Designing a minibinder for nucleoside 2-deoxyribosyltransferase

The surface to be covered on Prochlorococcus nucleoside 2-deoxyribosyltransferase is a patchwork of helices and loops, where aromatic side chains lie among polar and charged ones. An 88-residue minibinder meets it mainly through its first and fourth helices.

Target sequence: MKKKLYLANSYGFSKQTKKLLPEFIKIFQDLNIEVYEPFERTKHLINNKNYWAYEIAKTNFKDLNSCDCIFAIVNGNPPDEGVMVEIGIATALKKEIFLFRDDFRNCADSDQYPLNLMLFVGISKKNWQKNYFETLEDIKNPKKNFLKWAEWKK

Starting binder sequence: HQAELEYHKRDVRQREKELKDIAEPLADMNPAFARLKQVPSLTMGEIDALLAQAENFTPEELLHLHQFRKDFVYYQQAKRRYEAVAAQ

Structure prediction before any mutation:
């Protein structure tokens, strides 16, 4: 059975950032991971449904619940609110949580974590850096937790 | 001081680019949004004038326009931070 990954992002609003999504998706597919990208999954709902905003949110929630992990792009200052909510949902559902940030802007609210502290409670008090990636190459770092999780067979 | 000023200047430039990158597909969907690409001269009033005409736009256009407005608020805040540091 393929592992399933929810790719939480706000990249789909911009042509320039949307171009980056295929690079992430290729990394995951090369690791035999099924990717749920919310903009592609929900684009048919926007103009076809009464209460389309609710139906998008409901679909994203169902997709996240069906996945084994969330991989969240947390660029921005602050990061996208919807992405942050989805990380909270994943925390409550005890999914694996991976964070990607290559934004130079500091939006930490303490000296202990690089972002709002609630984003880390579902990861680890001390070892969160192994679930935190600042480059595409770092995602494939064998000393970090994403590649270990992706290759784990049990 | 100089490092702090350069940080805030870079932040403003980054947010300006992010707004232009959102405005580009929005303008492609509807020429009514072409003005939004001129971010440095844009006012919140101009954005709110478009939102006041919400019935004239598709849900997809409104979704992008609301995202743009949200990011524009943060852009204005970043400009104020830069100006405050530059005035020291």
């Amino acid at each position: 059975m393929k592992k399933k990954l929810y790719l939480a992002n706000s990249y789909g609003f911009s042509k320039q950032t949307k171009k980056l999504l295929p690079e992430f998706i290729k990394i995951f597919q090369d690791l035999n991971i099924e990717v749920y990208e919310p903009f592609e999954r929900t684009k048919h709902l926007i103009n076809n449904k009464n209460y389309w905003a609710y139906e998008i949110a409901k679909t994203n929630f169902k997709d996240l619940n069906s996945c084994d992990c969330i991989f969240a792009i947390v660029n921005g200052n602050p990061p996208d609110e919807g992405v942050m909510v989805e990380i909270g949902i994943a925390t409550a559902l005890k999914k694996e949580i991976f964070l990607f940030r290559d934004d130079f802007r500091n939006c930490a609210d303490s000296d202990q974590y690089p972002l709002n502290l609630m984003l880390f409670v579902g990861i680890s008090k001390k070892n969160w850096q192994k679930n935190y990636f600042e480059t595409l190459e770092d995602i494939k770092n064998p000393k970090k937790n994403f590649l270990k999780w992706a290759e784990w067979k049990k | 001081h100089q490092a702090e000023l350069e940080y805030h200047k870079r932040d403003v430039r980054q947010r300006e680019k992010e707004l232009k990158d959102i405005a580009e597909p929005l303008a492609d969907m509807n020429p009514a949004f072409a003005r939004l690409k001129q971010v440095p001269s844009l006012t919140m009033g101009e954005i709110d004038a478009l939102l006041a005409q919400a019935e004239n736009f598709t849900p997809e256009e409104l979704l992008h326009l609301h995202q743009f407005r949200k990011d524009f608020v943060y852009y204005q805040q970043a400009k104020r931070r830069y100006e405050a540091v530059a005035a020291q």

The binder's helix 1 runs from target Phe104 and Arg105 toward target Lys15. Its helix 4 crosses the target's hydrophobic Phe13, Ile46 and Trp52 and reaches target Pro78 and Glu81. All structures and outcomes here are computed, with no experiment behind them. Each variant makes one or more swaps in the incumbent, the best binder so far.

Variant 1. What does phenylalanine in place of His64 do on helix 4? Result: The modelled interface improves, and this variant becomes the incumbent. Both rings rest against target Phe13, so the partner is unchanged. The less polar phenylalanine probably makes a better neighbour for that hydrophobic ring.

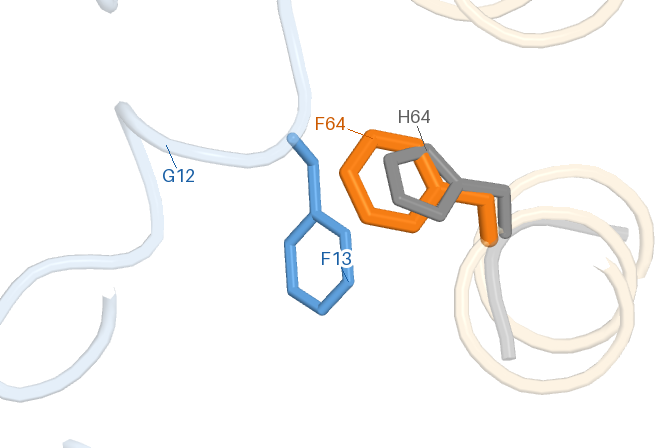
Phenylalanine (orange) in place of binder His64 (gray), with target Gly12 and Phe13 in blue. Throughout, dashed lines are the polar contacts of just the one model drawn; the discussion ignores those that don't recur across predictions.

Variant 2. How does leucine in place of Lys70, also on helix 4, fare? Result: It ranks worse, so lysine stays. Lysine lies against target Glu81 and forms a salt bridge with it, whereas leucine hardly reaches it. A backbone hydrogen bond between binder Asp21 and target Lys15 also disappears. This acidic spot seems to favor a positive partner.

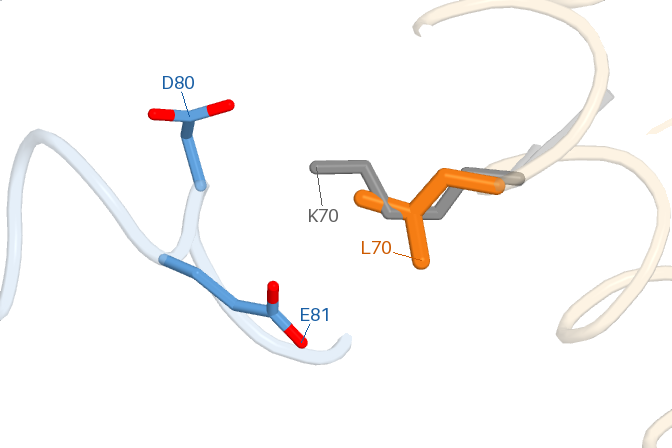
Leucine in place of binder Lys70, with target Asp80 and Glu81.

Variant 3. What follows from phenylalanine in place of Tyr7 and arginine in place of Glu18 on helix 1, plus methionine in place of Phe64? Result: The predicted loss is large, and the incumbent stands. No reliable pose emerges. Previously, binder Tyr7 met target Phe104, Arg105 and Asn106, binder Glu18 paired with Arg105 while lying near the target's acidic Asp103, and binder Phe64 met target Phe13. The new arginine might repel Arg105, but no single swap can be blamed.

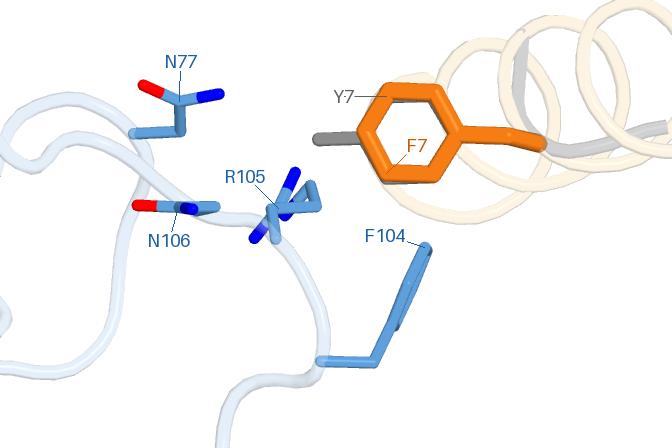
Phenylalanine in place of binder Tyr7, overlaid on the earlier pose, with target Asn77, Phe104, Arg105 and Asn106.

Variant 4. What about glutamate in place of Tyr7? Result: The predicted effect is negative, and tyrosine remains. Tyrosine leans on target Phe104 and Arg105 and hydrogen-bonds to the backbone of target Asn106, while glutamate finds no lasting partner. Binder Asp11 also stops packing against Arg105, and binder Asp21 and Glu24 lose contacts with target Lys15. The added charge may unsettle neighbouring interactions.

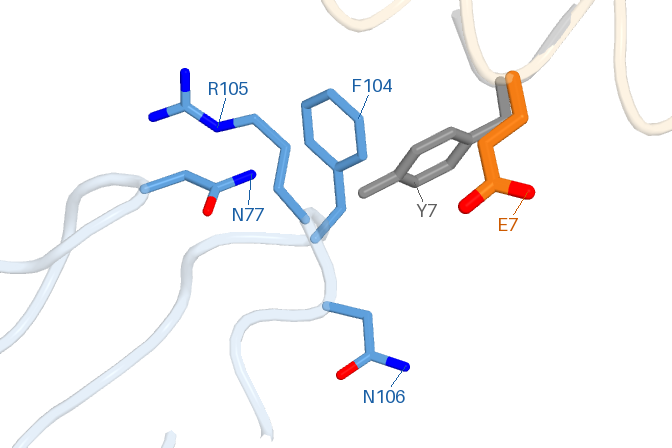
Glutamate in place of binder Tyr7, with target Asn77, Phe104, Arg105 and Asn106.

Variant 5. Does leucine in place of Tyr74 on helix 4 make a difference? Result: The ranking is about the same, and the incumbent stays. Either side chain sits against target Pro78, suggesting that this nonpolar contact does not require an aromatic ring.

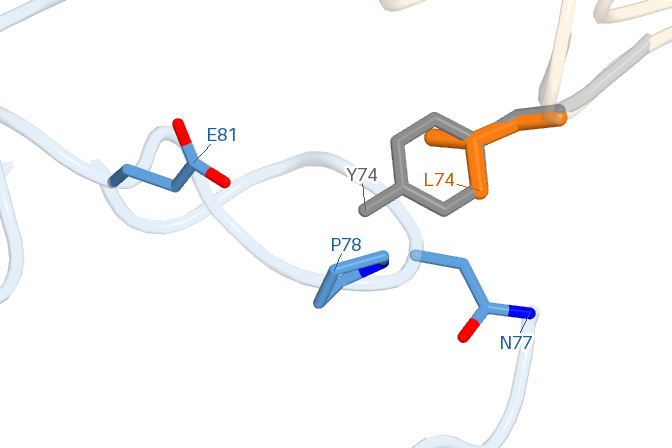
Leucine in place of binder Tyr74, with target Asn77, Pro78 and Glu81.

Variant 6. How does helix 4 take tryptophan in place of Glu60, leucine in place of Phe64 and glycine in place of Gln67? Result: The modelled interface deteriorates sharply, and none is kept. Tryptophan retains glutamate's contact with target Ile46 and adds target Phe13. Leucine still meets Phe13, but glycine gives up glutamine's hold on it. The binder shifts, losing other contacts with target Lys15 and Ile46. Added bulk, a missing ring or glycine's tendency to loosen helices could each contribute.

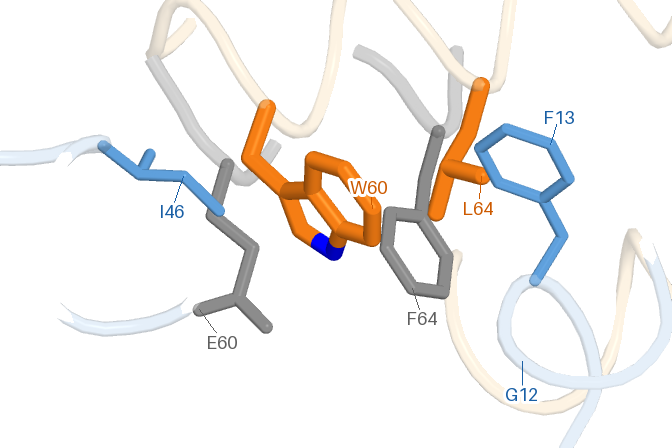
Tryptophan and leucine in place of binder Glu60 and Phe64, with target Gly12, Phe13 and Ile46.

Variant 7. What happens with isoleucine in place of Phe64? Result: It ranks far worse, so phenylalanine stays. Isoleucine only grazes target Phe13, where the ring made solid contact. Meanwhile, target Lys15 trades binder Glu24 for binder Pro25. Hydrophobicity alone seems insufficient at position 64, where a flat ring's shape and reach probably matter.

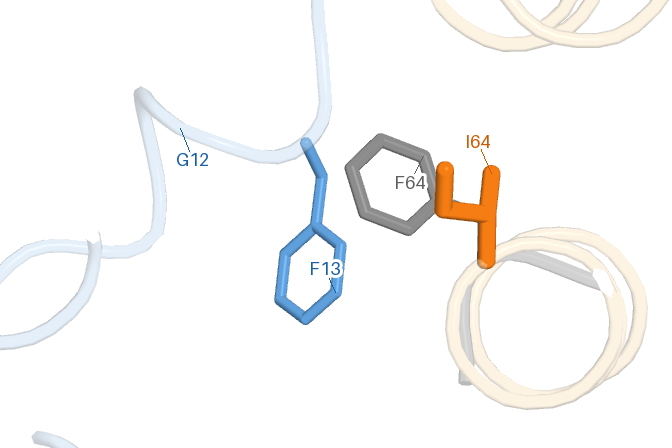
Isoleucine in place of binder Phe64, with target Gly12 and Phe13.

Variant 8. Where does phenylalanine in place of Tyr74 rank? Result: It comes out roughly level with the incumbent and is not adopted. Contact with target Pro78 survives removal of the hydroxyl, which apparently contributes little in this design.

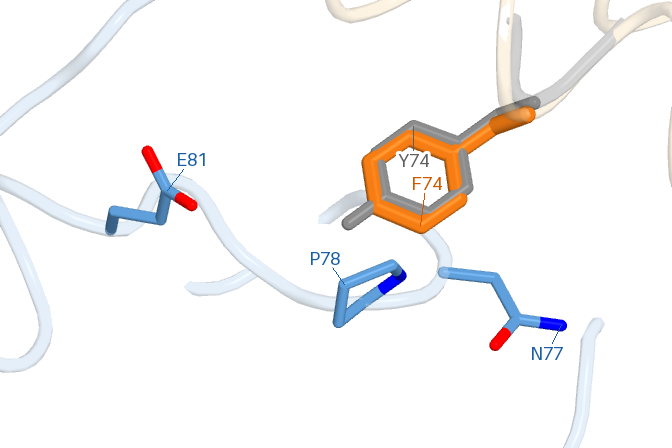
Phenylalanine in place of binder Tyr74, with target Asn77, Pro78 and Glu81.

Variant 9. What comes of isoleucine in place of Leu63 on helix 4? Result: The swap is predicted to diminish binding and is dropped. Isoleucine keeps leucine's contacts with target Phe13 and Trp52 and adds target Ile46, but binder Asp21 and Glu24 lose contacts with target Lys15. Branching nearer the backbone may alter how the binder sits, offsetting the extra local contact.

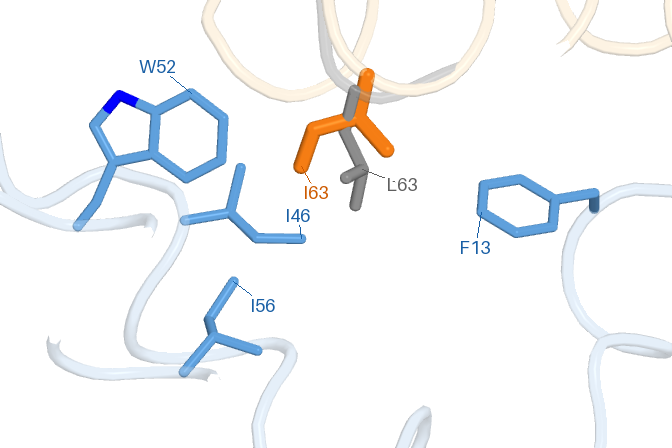
Isoleucine in place of binder Leu63, with target Phe13, Ile46, Trp52 and Ile56.

Variant 10. How does serine in place of Asp11 on helix 1 compare? Result: This is a predicted loss, and aspartate remains. Aspartate nestles against target Arg105 in a salt bridge, while serine merely brushes it and target Phe104. Binder Asp21 also loses its backbone bond to target Lys15. The missing negative charge is a likely cause.

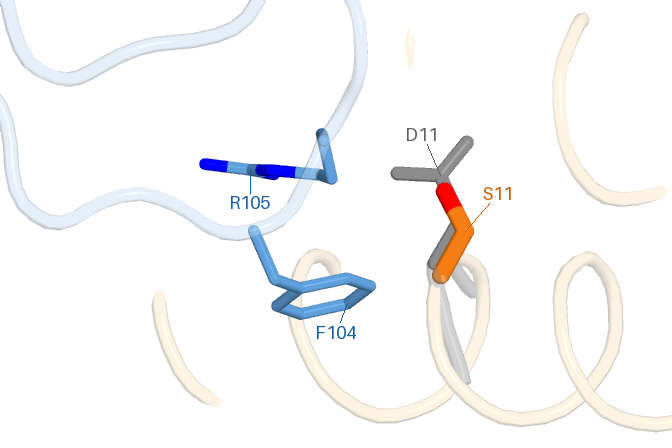
Serine in place of binder Asp11, with target Phe104 and Arg105.

Variant 11. What is the effect of glutamate in place of Pro25 on helix 1? Result: A predicted gain makes this the new incumbent. Proline scarcely meets target Phe13 and Lys15, whereas glutamate lies against target Ser14 and Lys15 and hydrogen-bonds to the latter's backbone. Binder Pro59 gains contact with target Lys49, although binder Asp21 and Glu24 lose their Lys15 contacts. The new bond, which proline's side chain cannot make, plausibly helps outweigh those losses.

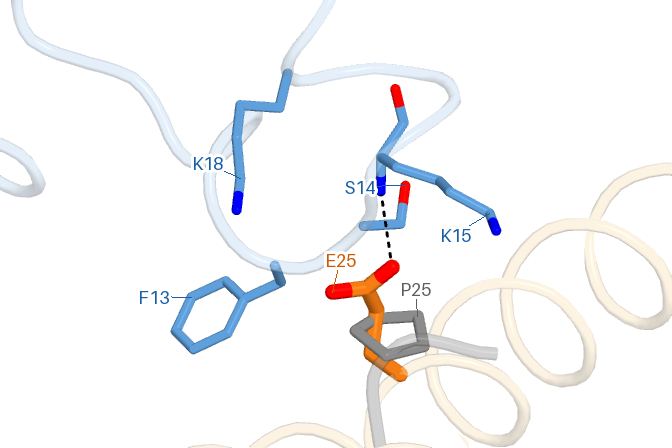
Glutamate in place of binder Pro25, with target Phe13, Ser14, Lys15 and Lys18.

Variant 12. What do lysine in place of Glu25, methionine in place of the loop residue Phe57 and asparagine in place of Glu60 do together? Result: The predicted effect is strongly negative, and all are discarded. The binder cannot be placed with confidence. In the incumbent, Glu25 bonds to target Lys15, the Phe57 backbone bonds to target Lys49, and Glu60 meets target Ile46. Repulsion between the new lysine and Lys15 is possible, but that swap is not tested alone.

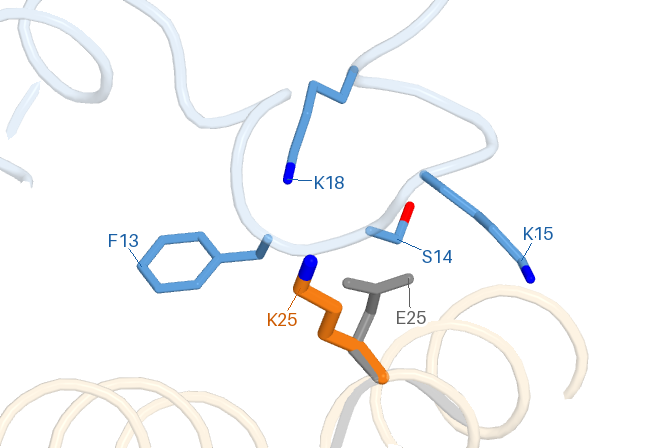
Lysine in place of binder Glu25, overlaid on the earlier pose, with target Phe13, Ser14, Lys15 and Lys18.

Variant 13. How does glycine in place of Pro59 on helix 4 turn out? Result: The predicted effect is about neutral, and proline stays. Proline fits against target Ile46, Lys49 and Trp52, while glycine only skims Ile46 and Trp52. The contacts do not explain why this costs so little.

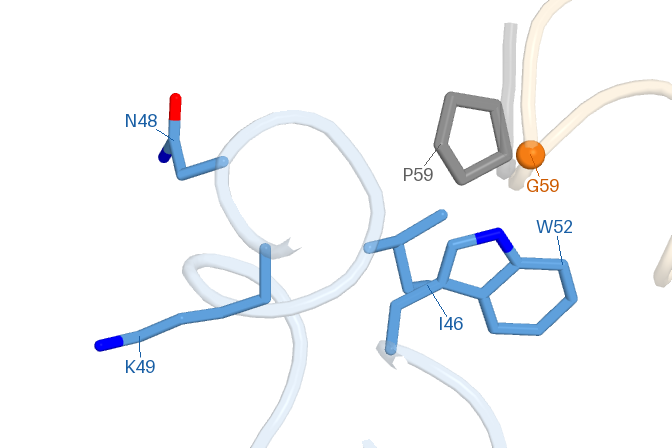
Glycine in place of binder Pro59, with target Ile46, Asn48, Lys49 and Trp52.

Variant 14. What if helix 1 carries glutamine in place of Arg15, arginine in place of Lys20 and glutamate in place of Asp28? Result: The combination is predicted to boost binding and becomes the incumbent. Glutamine preserves the hydrogen bond to target Asn77's backbone while removing a positive charge beside target Arg105. The longer glutamate forms a salt bridge with target Lys15, which aspartate hardly reaches in the preceding incumbent. Neither residue at position 20 holds the target steadily. New hydrogen bonds join binder Asp11, Gln67 and Tyr74 to target Asn77, Asp80 and Glu81, respectively. Better charge matching may be responsible, though the credit cannot be divided.

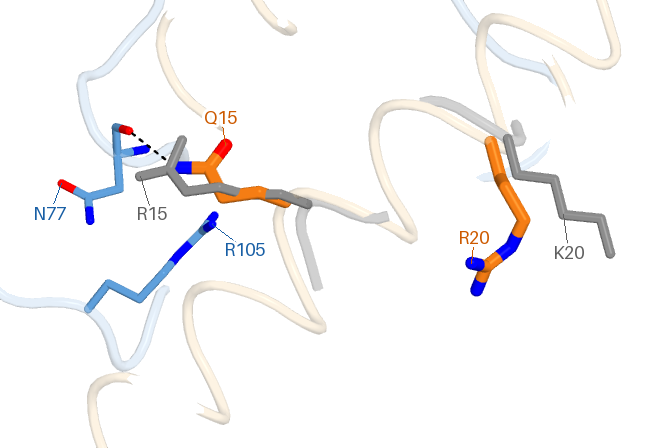
Glutamine and arginine in place of binder Arg15 and Lys20, with target Asn77 and Arg105.

Variant 15. What does serine in place of Tyr7 bring? Result: The ranking hardly moves, and tyrosine is retained. Serine sustains none of tyrosine's contacts with target Phe104, Arg105 and Asn106, and binder Glu25 stops packing against target Lys15. These losses leave the outcome unexplained. Glutamate's earlier cost at position 7 may therefore reflect its charge more than the missing ring, although the incumbent has since changed.

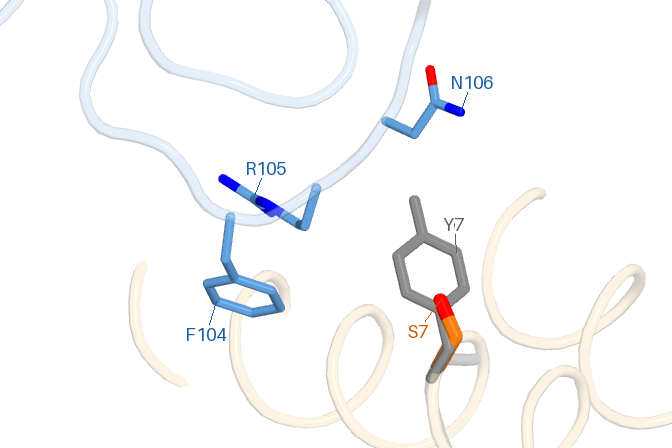
Serine in place of binder Tyr7, with target Phe104, Arg105 and Asn106.

Variant 16. How does valine in place of Leu62 on helix 4 perform? Result: Predicted binding is essentially unchanged, so leucine stays. Valine settles against target Trp52, which leucine only brushes, and binder Leu63 picks up target Ile46. The extra contact brings no evident advantage.

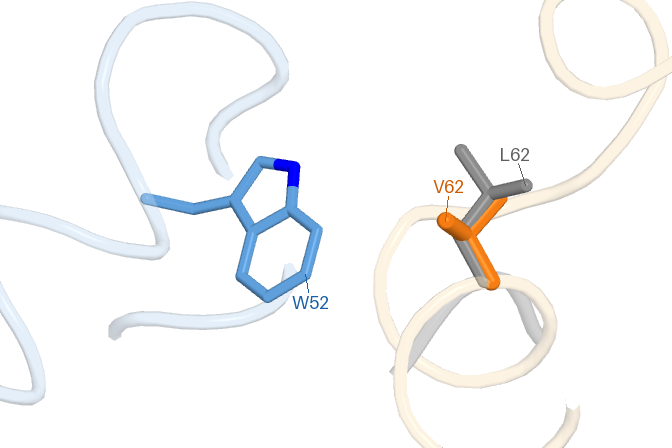
Valine in place of binder Leu62, with target Trp52.

Variant 17. What happens with tyrosine in place of Asp11? Result: The modelled interface deteriorates, and aspartate is kept. Tyrosine lies against target Asn77 and Arg105 and still hydrogen-bonds to Asn77, but the salt bridge is gone. Binder Gln15 switches its bond from Asn77 to Arg105, binder Tyr7 leaves Arg105, and binder Gln67 loses its bond to target Asp80. As with serine here, the lost charge probably matters.

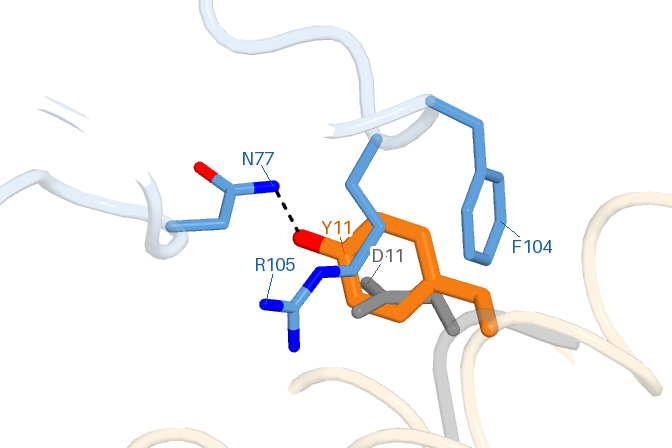
Tyrosine in place of binder Asp11, with target Asn77, Phe104 and Arg105.

Variant 18. Where does methionine in place of Arg10 on helix 1 leave the design? Result: It ranks about level, and the incumbent holds. Both side chains rest on target Phe104, suggesting that arginine contributes through its hydrocarbon stem more than its charge.

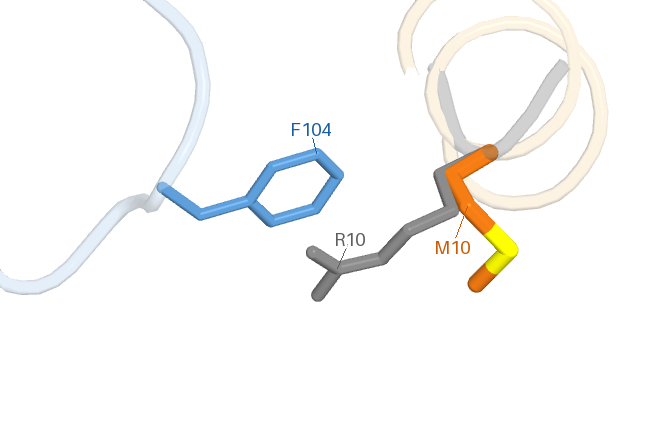
Methionine in place of binder Arg10, with target Phe104.

The best design overall is variant 14, which carries Gln15, Arg20, Glu25, Glu28 and Phe64. It ranks far better than the start, and its interface is predicted with confidence.

Final binder sequence: HQAELEYHKRDVRQQEKELRDIAEELAEMNPAFARLKQVPSLTMGEIDALLAQAENFTPEELLFLHQFRKDFVYYQQAKRRYEAVAAQ

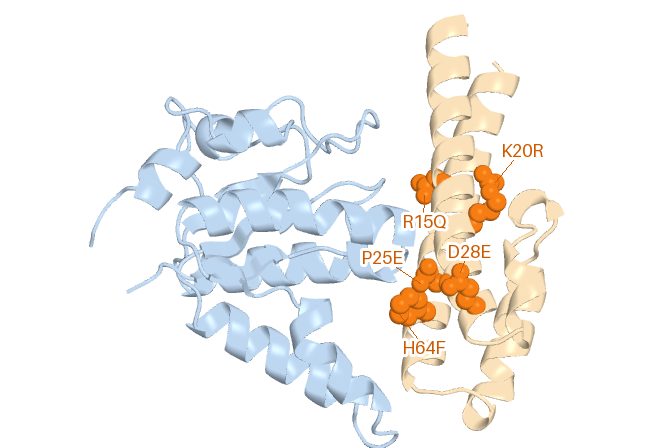
The final complex, with the target pale blue, the binder pale orange and side chains that differ from the start as orange spheres.

On the target's hydrophobic patch, the predictions favor phenylalanine at binder position 64 against target Phe13, and leucine at 63 against target Phe13 and Trp52. Around that patch they favor matched polar partners: aspartate at 11 for target Arg105, lysine at 70 for target Asp80 and Glu81, and glutamate at 25 for the backbone of target Lys15. Neutral glutamine at 15 and glutamate at 28 are supported only as a group with arginine at 20. Binder Glu18 and Gln67 also make polar contacts, but neither is tested alone.

The predictions tolerate serine at binder position 7, methionine at 10, glycine at 59, valine at 62, and leucine or phenylalanine at 74, each in the design where it is tried. They argue against isoleucine at 63 or 64, glutamate at 7, and giving up the salt bridges at 11 and 70.